Designing a minibinder for the enamine deaminase RidA

The target is RidA, a YjgF/YER057c/UK114 family enamine deaminase from Actinomycetes.

Target sequence: MTVHLHRKPKGLGEPLGRYSHVGVVADGDPVFIAGQVGMAEDGQLYGDGSFADQVRGAYANLGTALAAVGGTFADIVKMTTYLVGGGTHLPEFMSVRGEVFAEIYPDGGYPPNTLLFVERLVEEPLLIEIEAVAAVPGAAQVAVDDA

Starting binder sequence: NKKDLTIIGLLEKYKQNGKTKYDVYMFLQDKKGDVRIVNAAFFDDSKDPDEVYNSVYDKVYDKYLK

The two are predicted to dock like this:
């Protein structure tokens, strides 16, 4: 396993969500993934651009970025999640993420996460951005596309 | 009252390794519309999810609204 998770180390409180307090890289090449938003390759918002569709789209894009270097969601050591709207989307975020995590983390091994509320993202319609760090075996040897 | 705080509760049921699991989340919304998480519980089907939900709700009510 590339990442070892410590959900609740002694001295820290119960996580308020599906995350672990600590993730340890045990193996693999470090991979840094730029923040992913709910926009498709063609620059259109996923679905109808609702908050829920943007959440699912951001995770789908994160999965695409991982796959480009031979990784999966199990290789993620850390996520950082940025939400617009002063927390107004937080209950819906937890619900939609719960559905996504049931698929991508079926064993219940959730990586560390930082969740922040921000004034806005780079473009007006964007409501969520997710960046990640992963550890992926052999990622340094994957051929660079368009090199 | 404390004022214009609203409790928002979320109960989710899901499968993990073939076993039924539940998450309860409690949020507070203030009069500006800002929302924050203030409590949670994670449990399996050995407990009644409605009983756990109500217990967590009551703790939040007592701490923040009472």
């Amino acid at each position: 396993m590339t990442v070892h998770l410590h959900r609740k180390p002694k001295g820290l409180g119960e996580p308020l969500g599906r995350y672990s307090h600590v993730g340890v890289v045990a193996d693999g090449d470090p991979v840094f993934i730029a923040g992913q938003v709910g926009m498709a390759e063609d620059g259109q918002l996923y679905g109808d651009g609702s908050f829920a569709d943007q959440v699912r789209g951001a995770y789908a894009n994160l999965g695409t970025a991982l796959a480009a270097v031979g990784g999966t969601f199990a290789d993620i050591v850390k996520m950082t999640t940025y939400l617009v709207g002063g927390g107004t989307h937080l209950p819906e975020f937890m619900s939609v993420r719960g559905e996504v995590f049931a698929e991508i983390y079926p064993d219940g091994g959730y990586p560390p996460n930082t969740l922040l509320f921000v004034e806005r993202l780079v473009e007006e319609p964007l409501l969520i951005e997710i960046e990640a760090v992963a550890a992926v075996p052999g990622a340094a040897q994957v051929a660079v596309d368009d090199a | 009252n404390k004022k214009d705080l609203t409790i928002i509760g979320l109960l989710e049921k899901y499968k993990q390794n073939g076993k039924t699991k539940y998450d309860v989340y409690m949020f507070l919304q203030d009069k500006k519309g800002d929302v924050r998480i203030v409590n949670a519980a994670f449990f399996d089907d050995s407990k009644d999810p409605d009983e756990v939900y109500n217990s967590v709700y009551d703790k939040v009510y007592d701490k923040y609204l009472k």

All structures and effects on binding described here are computed predictions, not measurements.

The first trial makes the swap R36→L in the starting binder, which serves as the template until a variant outperforms it. R36, on the binder's third strand, only grazes target L90. Is the swap tolerated without loss of predicted affinity? Yes, modelled affinity is about unchanged, and the template stays. L36 makes no lasting contact, which suggests that this side chain contributes little.

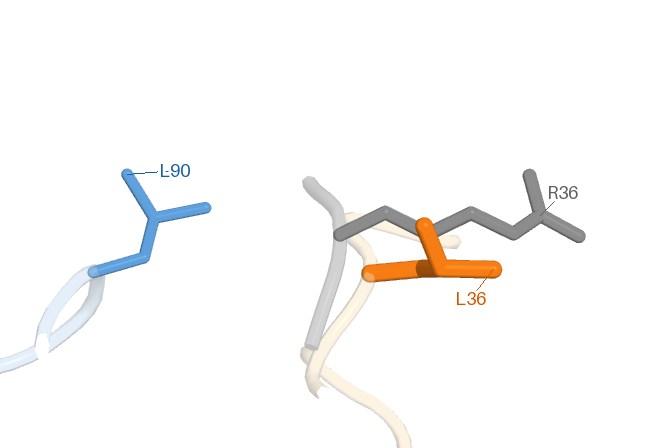
R36→L near target L90, with the old side chain in gray, the new one in orange and the target in blue. Each close-up shows one of several predicted models, with close polar atoms joined by dashes; some don't hold up in repeat predictions, and the text doesn't count them.

On the binder's first strand, Q16 rests against target D107 and G108 and hydrogen-bonds to Y110. What does Q16→Y do to predicted target engagement? Probably nothing, so the template keeps Q16. The tyrosine lies against target R7 and G108, and binder Y25 gains a hydrogen bond to the backbone of target G17, while binder D23 loses its salt bridge to target R18. Gains and losses may cancel.

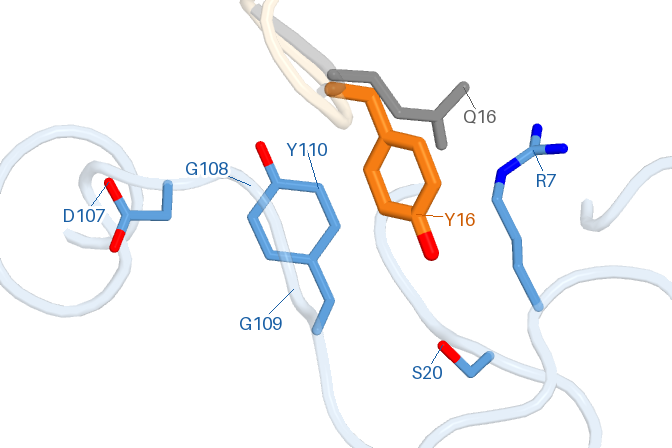
Q16→Y among target R7, D107, G108 and Y110, with the old binder laid onto the new pose.

T20→I alters a second-strand binder residue with no stable target contact. Does modelled binding drop? No, it holds steady, and the swap is set aside. Isoleucine also finds no partner, so its extra hydrophobic surface presumably goes unused.

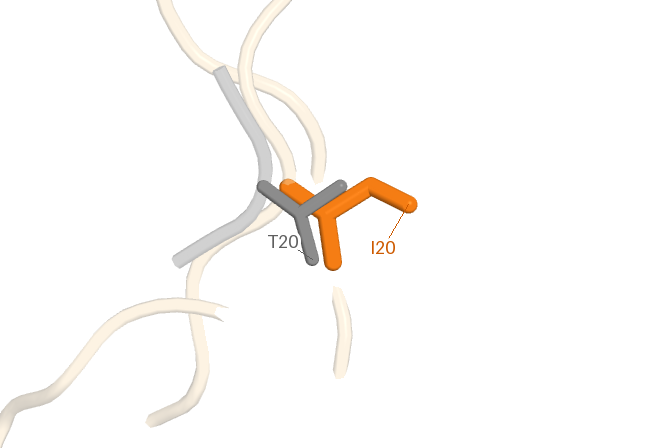
T20→I, with no target residue near enough to draw.

Binder V35, on the third strand, nestles against target G87, T88 and P91. Can the design take V35→G without losing predicted affinity? Yes, it fares about the same, and the template is unchanged. Glycine only brushes target G87 and T88. New contacts elsewhere, including a hydrogen bond from the backbone of binder K15 to target Y110, may offset the missing side chain.

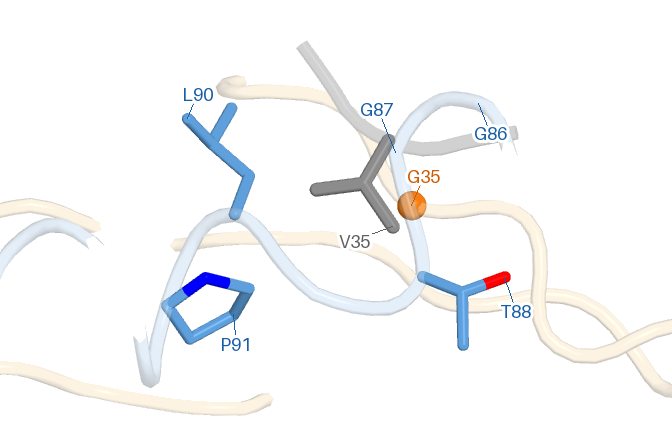
V35→G beside target G87, T88 and P91.

The swap I8→S puts a small polar group where the binder's first strand leans on target P91. What is the expected consequence for engagement? Probably no change, and I8 stays. Serine has no steady contact with the target, so the isoleucine's packing appears dispensable.

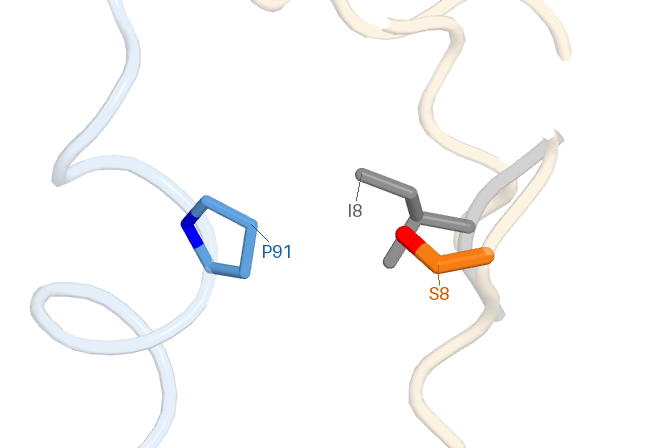
I8→S beside target P91.

Binder E12, on the first strand, forms a salt bridge with target R18 and both touches and hydrogen-bonds to target S95. Judge the E12→D variant: does predicted binding drop? No, it climbs, and this variant becomes the template. Aspartate keeps the negative charge on a side chain one carbon shorter, and here it only skims target M94 and S95. The contacts do not explain the gain.

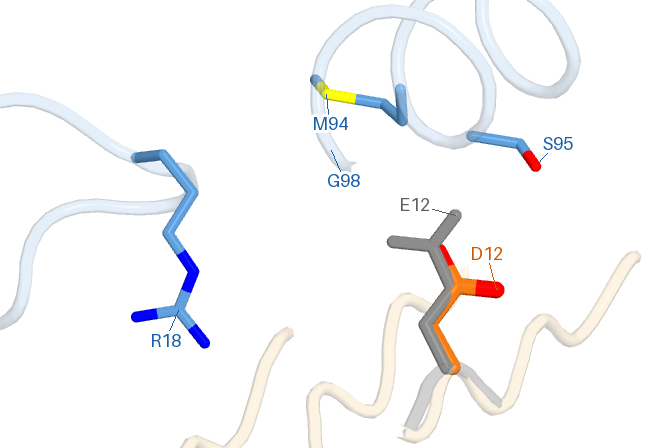
E12→D with target R18, M94, S95 and G98.

In the new template, binder V35 sits against target G87 and P91. Is V35→S tolerated without loss of modelled affinity? Yes, but with no clear gain, so valine remains. The pose shifts, and S35 touches target P91 while its backbone hydrogen-bonds to that of target G87. Such a bond needs no particular side chain, which may help make this position forgiving.

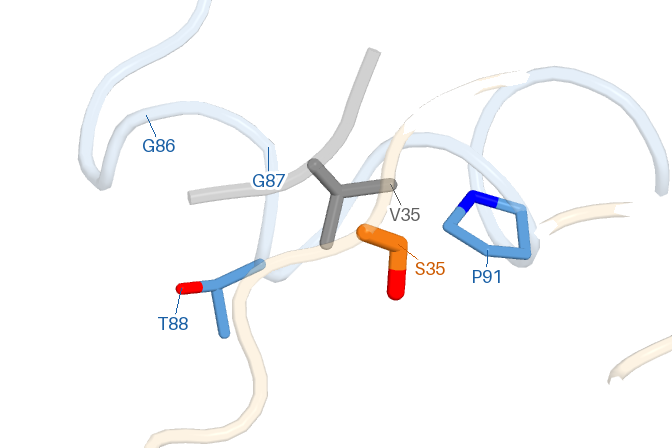
V35→S with target G86, G87, T88 and P91.

The ring of binder F27, on the second strand, covers L90, P91 and M94 of a target helix. How should F27→L affect engagement? Probably no change is the prediction, and the template keeps F27. Leucine still reaches target L90 and P91, while binder I37 picks up target M94. A smaller hydrophobic residue seems sufficient when a neighbour shares the patch.

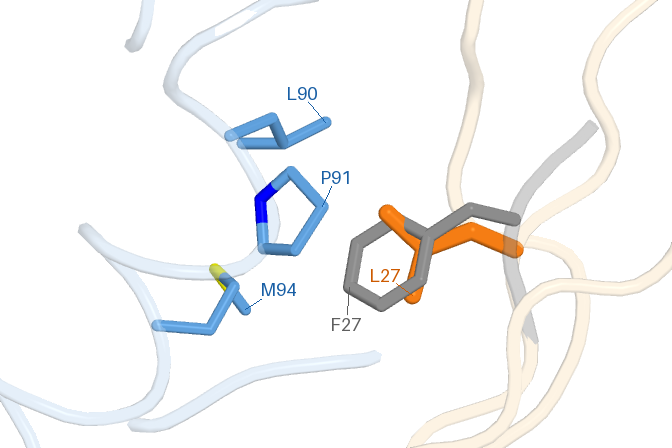
F27→L against target L90, P91 and M94.

The next trial, A40→L, enlarges a third-strand binder residue that fits against L16 in a target loop. Does computed binding drop? Yes, it drops, and the swap is discarded. Despite its size, leucine hardly meets target L16, and binder I37 loses that contact. The links from binder Q16 to target Y110 and from binder D23 to target R18 also disappear. Although other contacts form, the bulk probably disturbs how the strand sits against the loop.

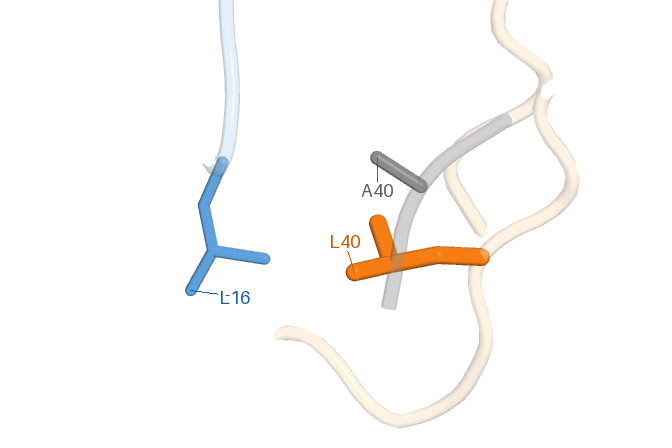
A40→L beside target L16.

Binder D34, also on the third strand, makes only glancing contact with target G86. Does predicted affinity survive D34→N? Yes, essentially unchanged, and the template stays as it is. Asparagine makes the same faint contact, suggesting that the charge matters little here.

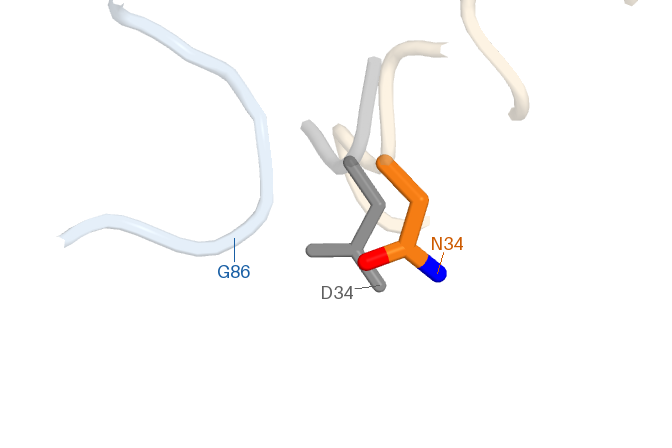
D34→N beside target G86.

V35→G returns, now in the template carrying D12, and removes the binder side chain that meets target G87 and P91. What follows for modelled engagement? Probably no change, so V35 is retained. Like serine, glycine forms a backbone hydrogen bond with target G87. Binder I8 and L10 gain contacts on the target helix while binder I37 and A40 leave target L16, apparently an even trade.

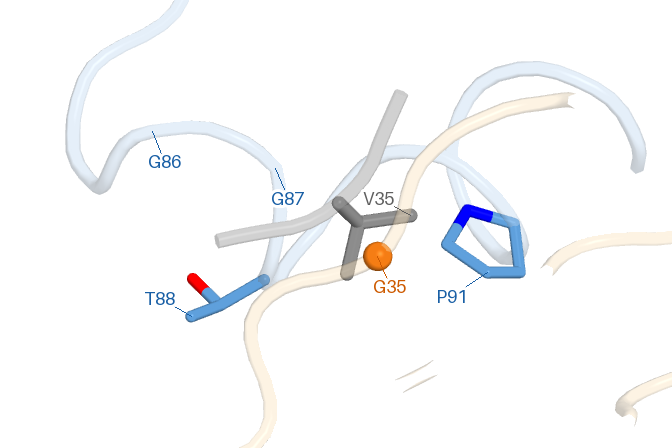
V35→G with target G86, G87, T88 and P91.

On the first strand, binder Y14 lies along target R18 and hydrogen-bonds to it. Judge Y14→R: does predicted binding fall? No, it holds level, and the template keeps tyrosine. The arginine forms a salt bridge with target E14 but also approaches the positive charge of target R7, so repulsion may offset the attraction.

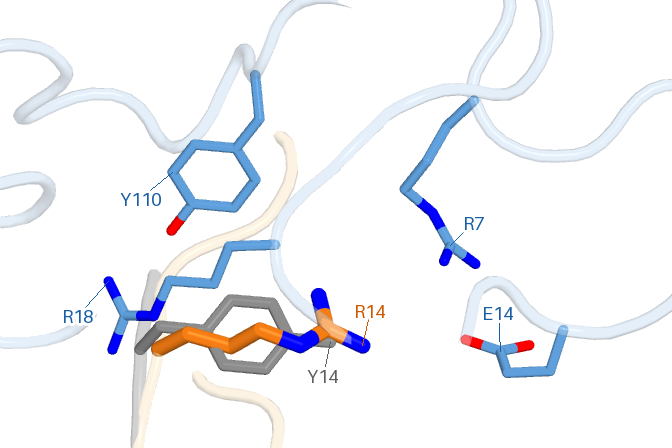
Y14→R among target R7, E14, R18 and Y110, with the old binder laid onto the new pose.

Y14→F keeps the binder's ring, which meets target R18, but removes its hydroxyl. Is this tolerated without loss of predicted affinity? Yes, and modelled affinity even improves, so F14 joins D12 in the template. Phenylalanine stays against target R18 and also reaches target A102. The hydrogen bond seems unnecessary, and a nonpolar ring tip probably suits the alanine's methyl group.

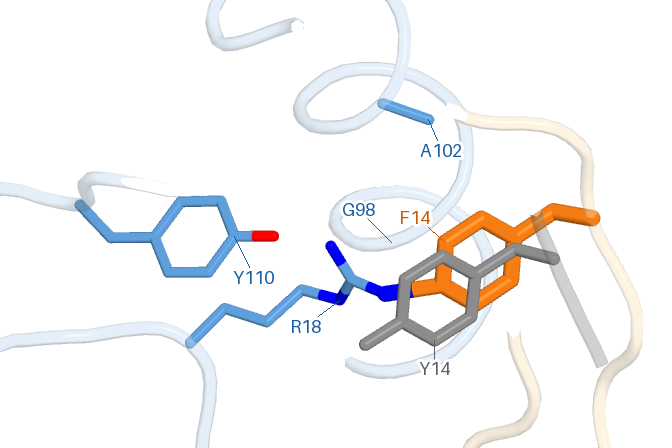
Y14→F with target R18, G98, A102 and Y110.

With binder F14 touching target R18 and A102, what is the predicted consequence of F14→D? Probably weaker engagement, and the template keeps F14. Aspartate makes a salt bridge with target R18 but gives up the ring's packing. A charge pair must compete with water, and this one apparently cannot replace the nonpolar contact.

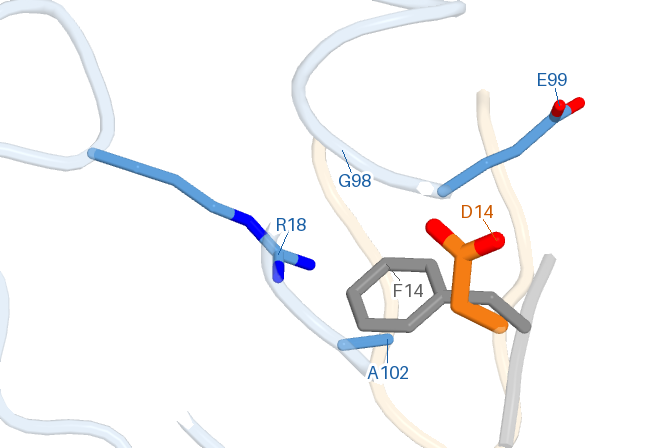
F14→D with target R18, G98, E99 and A102.

F14→L replaces the same binder ring, next to target R18 and A102, with a branched aliphatic side chain. Does modelled binding drop? No, it climbs, and L14 enters the template. Leucine settles against G98 and E99 on the target helix. Binder Q16 gains a hydrogen bond to target R18, and binder N17 gains one to target D107. Glycine leaves room on a helix surface, and leucine may fit there better than a ring while leaving R18 accessible to polar partners.

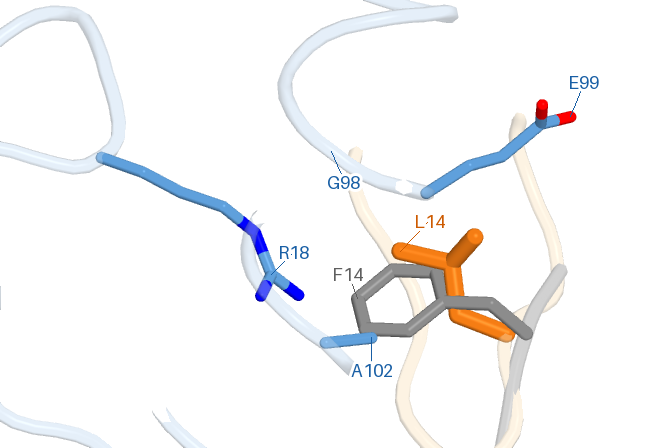
F14→L with target R18, G98, E99 and A102.

Binder L11 lies on the first strand without a lasting target contact. Is L11→I tolerated without loss of expected affinity? Yes, the prediction is about the same, and L11 stays. Isoleucine makes no steady contact either, probably because side chains alternate sides along a strand and this one faces away.

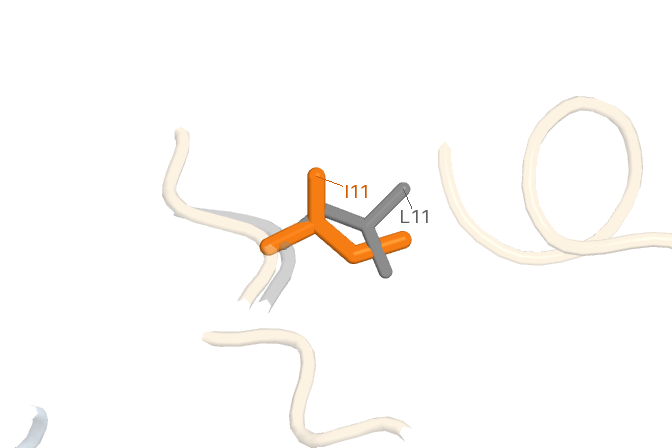
L11→I, with no target residue near enough to draw.

The best design overall carries E12→D/Y14→L. It is predicted to be far better than the starting binder, and its interface is modelled with confidence.

Final binder sequence: NKKDLTIIGLLDKLKQNGKTKYDVYMFLQDKKGDVRIVNAAFFDDSKDPDEVYNSVYDKVYDKYLK

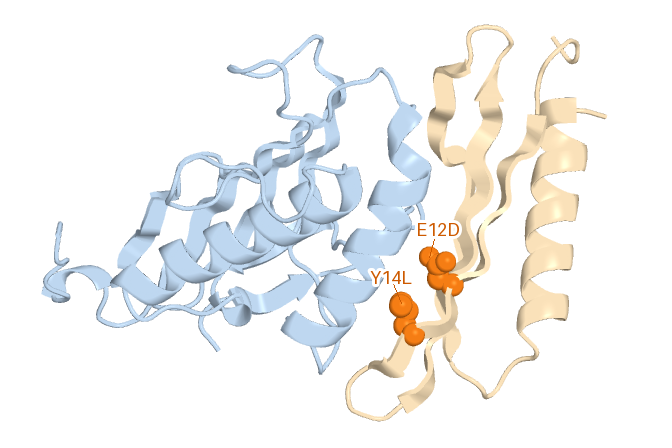
The whole final complex, with the target in pale blue, the binder in pale orange and the side chains of E12→D/Y14→L as orange spheres.

The predictions favor a binder whose strands lay hydrophobic side chains along the target's helical surface. Binder L10, Y25, F27 and V35 together cover target L90, P91 and M94, while binder L14 meets target G98 and E99. At binder position 14, leucine does better than phenylalanine, which does better than tyrosine. At binder position 12, aspartate is preferred to glutamate for unclear reasons, and in the final model it hydrogen-bonds to target S95.

Polar binder residues complete the modelled interface: Q16 hydrogen-bonds to target R18, Y110 and the backbone of Y105, N17 bonds to target D107, and D23 pairs with target R18. Binder I37, A40 and F42 rest on the target loop at L16 and G17, where the small alanine is favored over leucine at position 40. Binder positions 8, 27 and 35 each accept smaller residues without clear benefit. The predictions argue against adding bulk at position 40 and against trading nonpolar packing at position 14 for a salt bridge.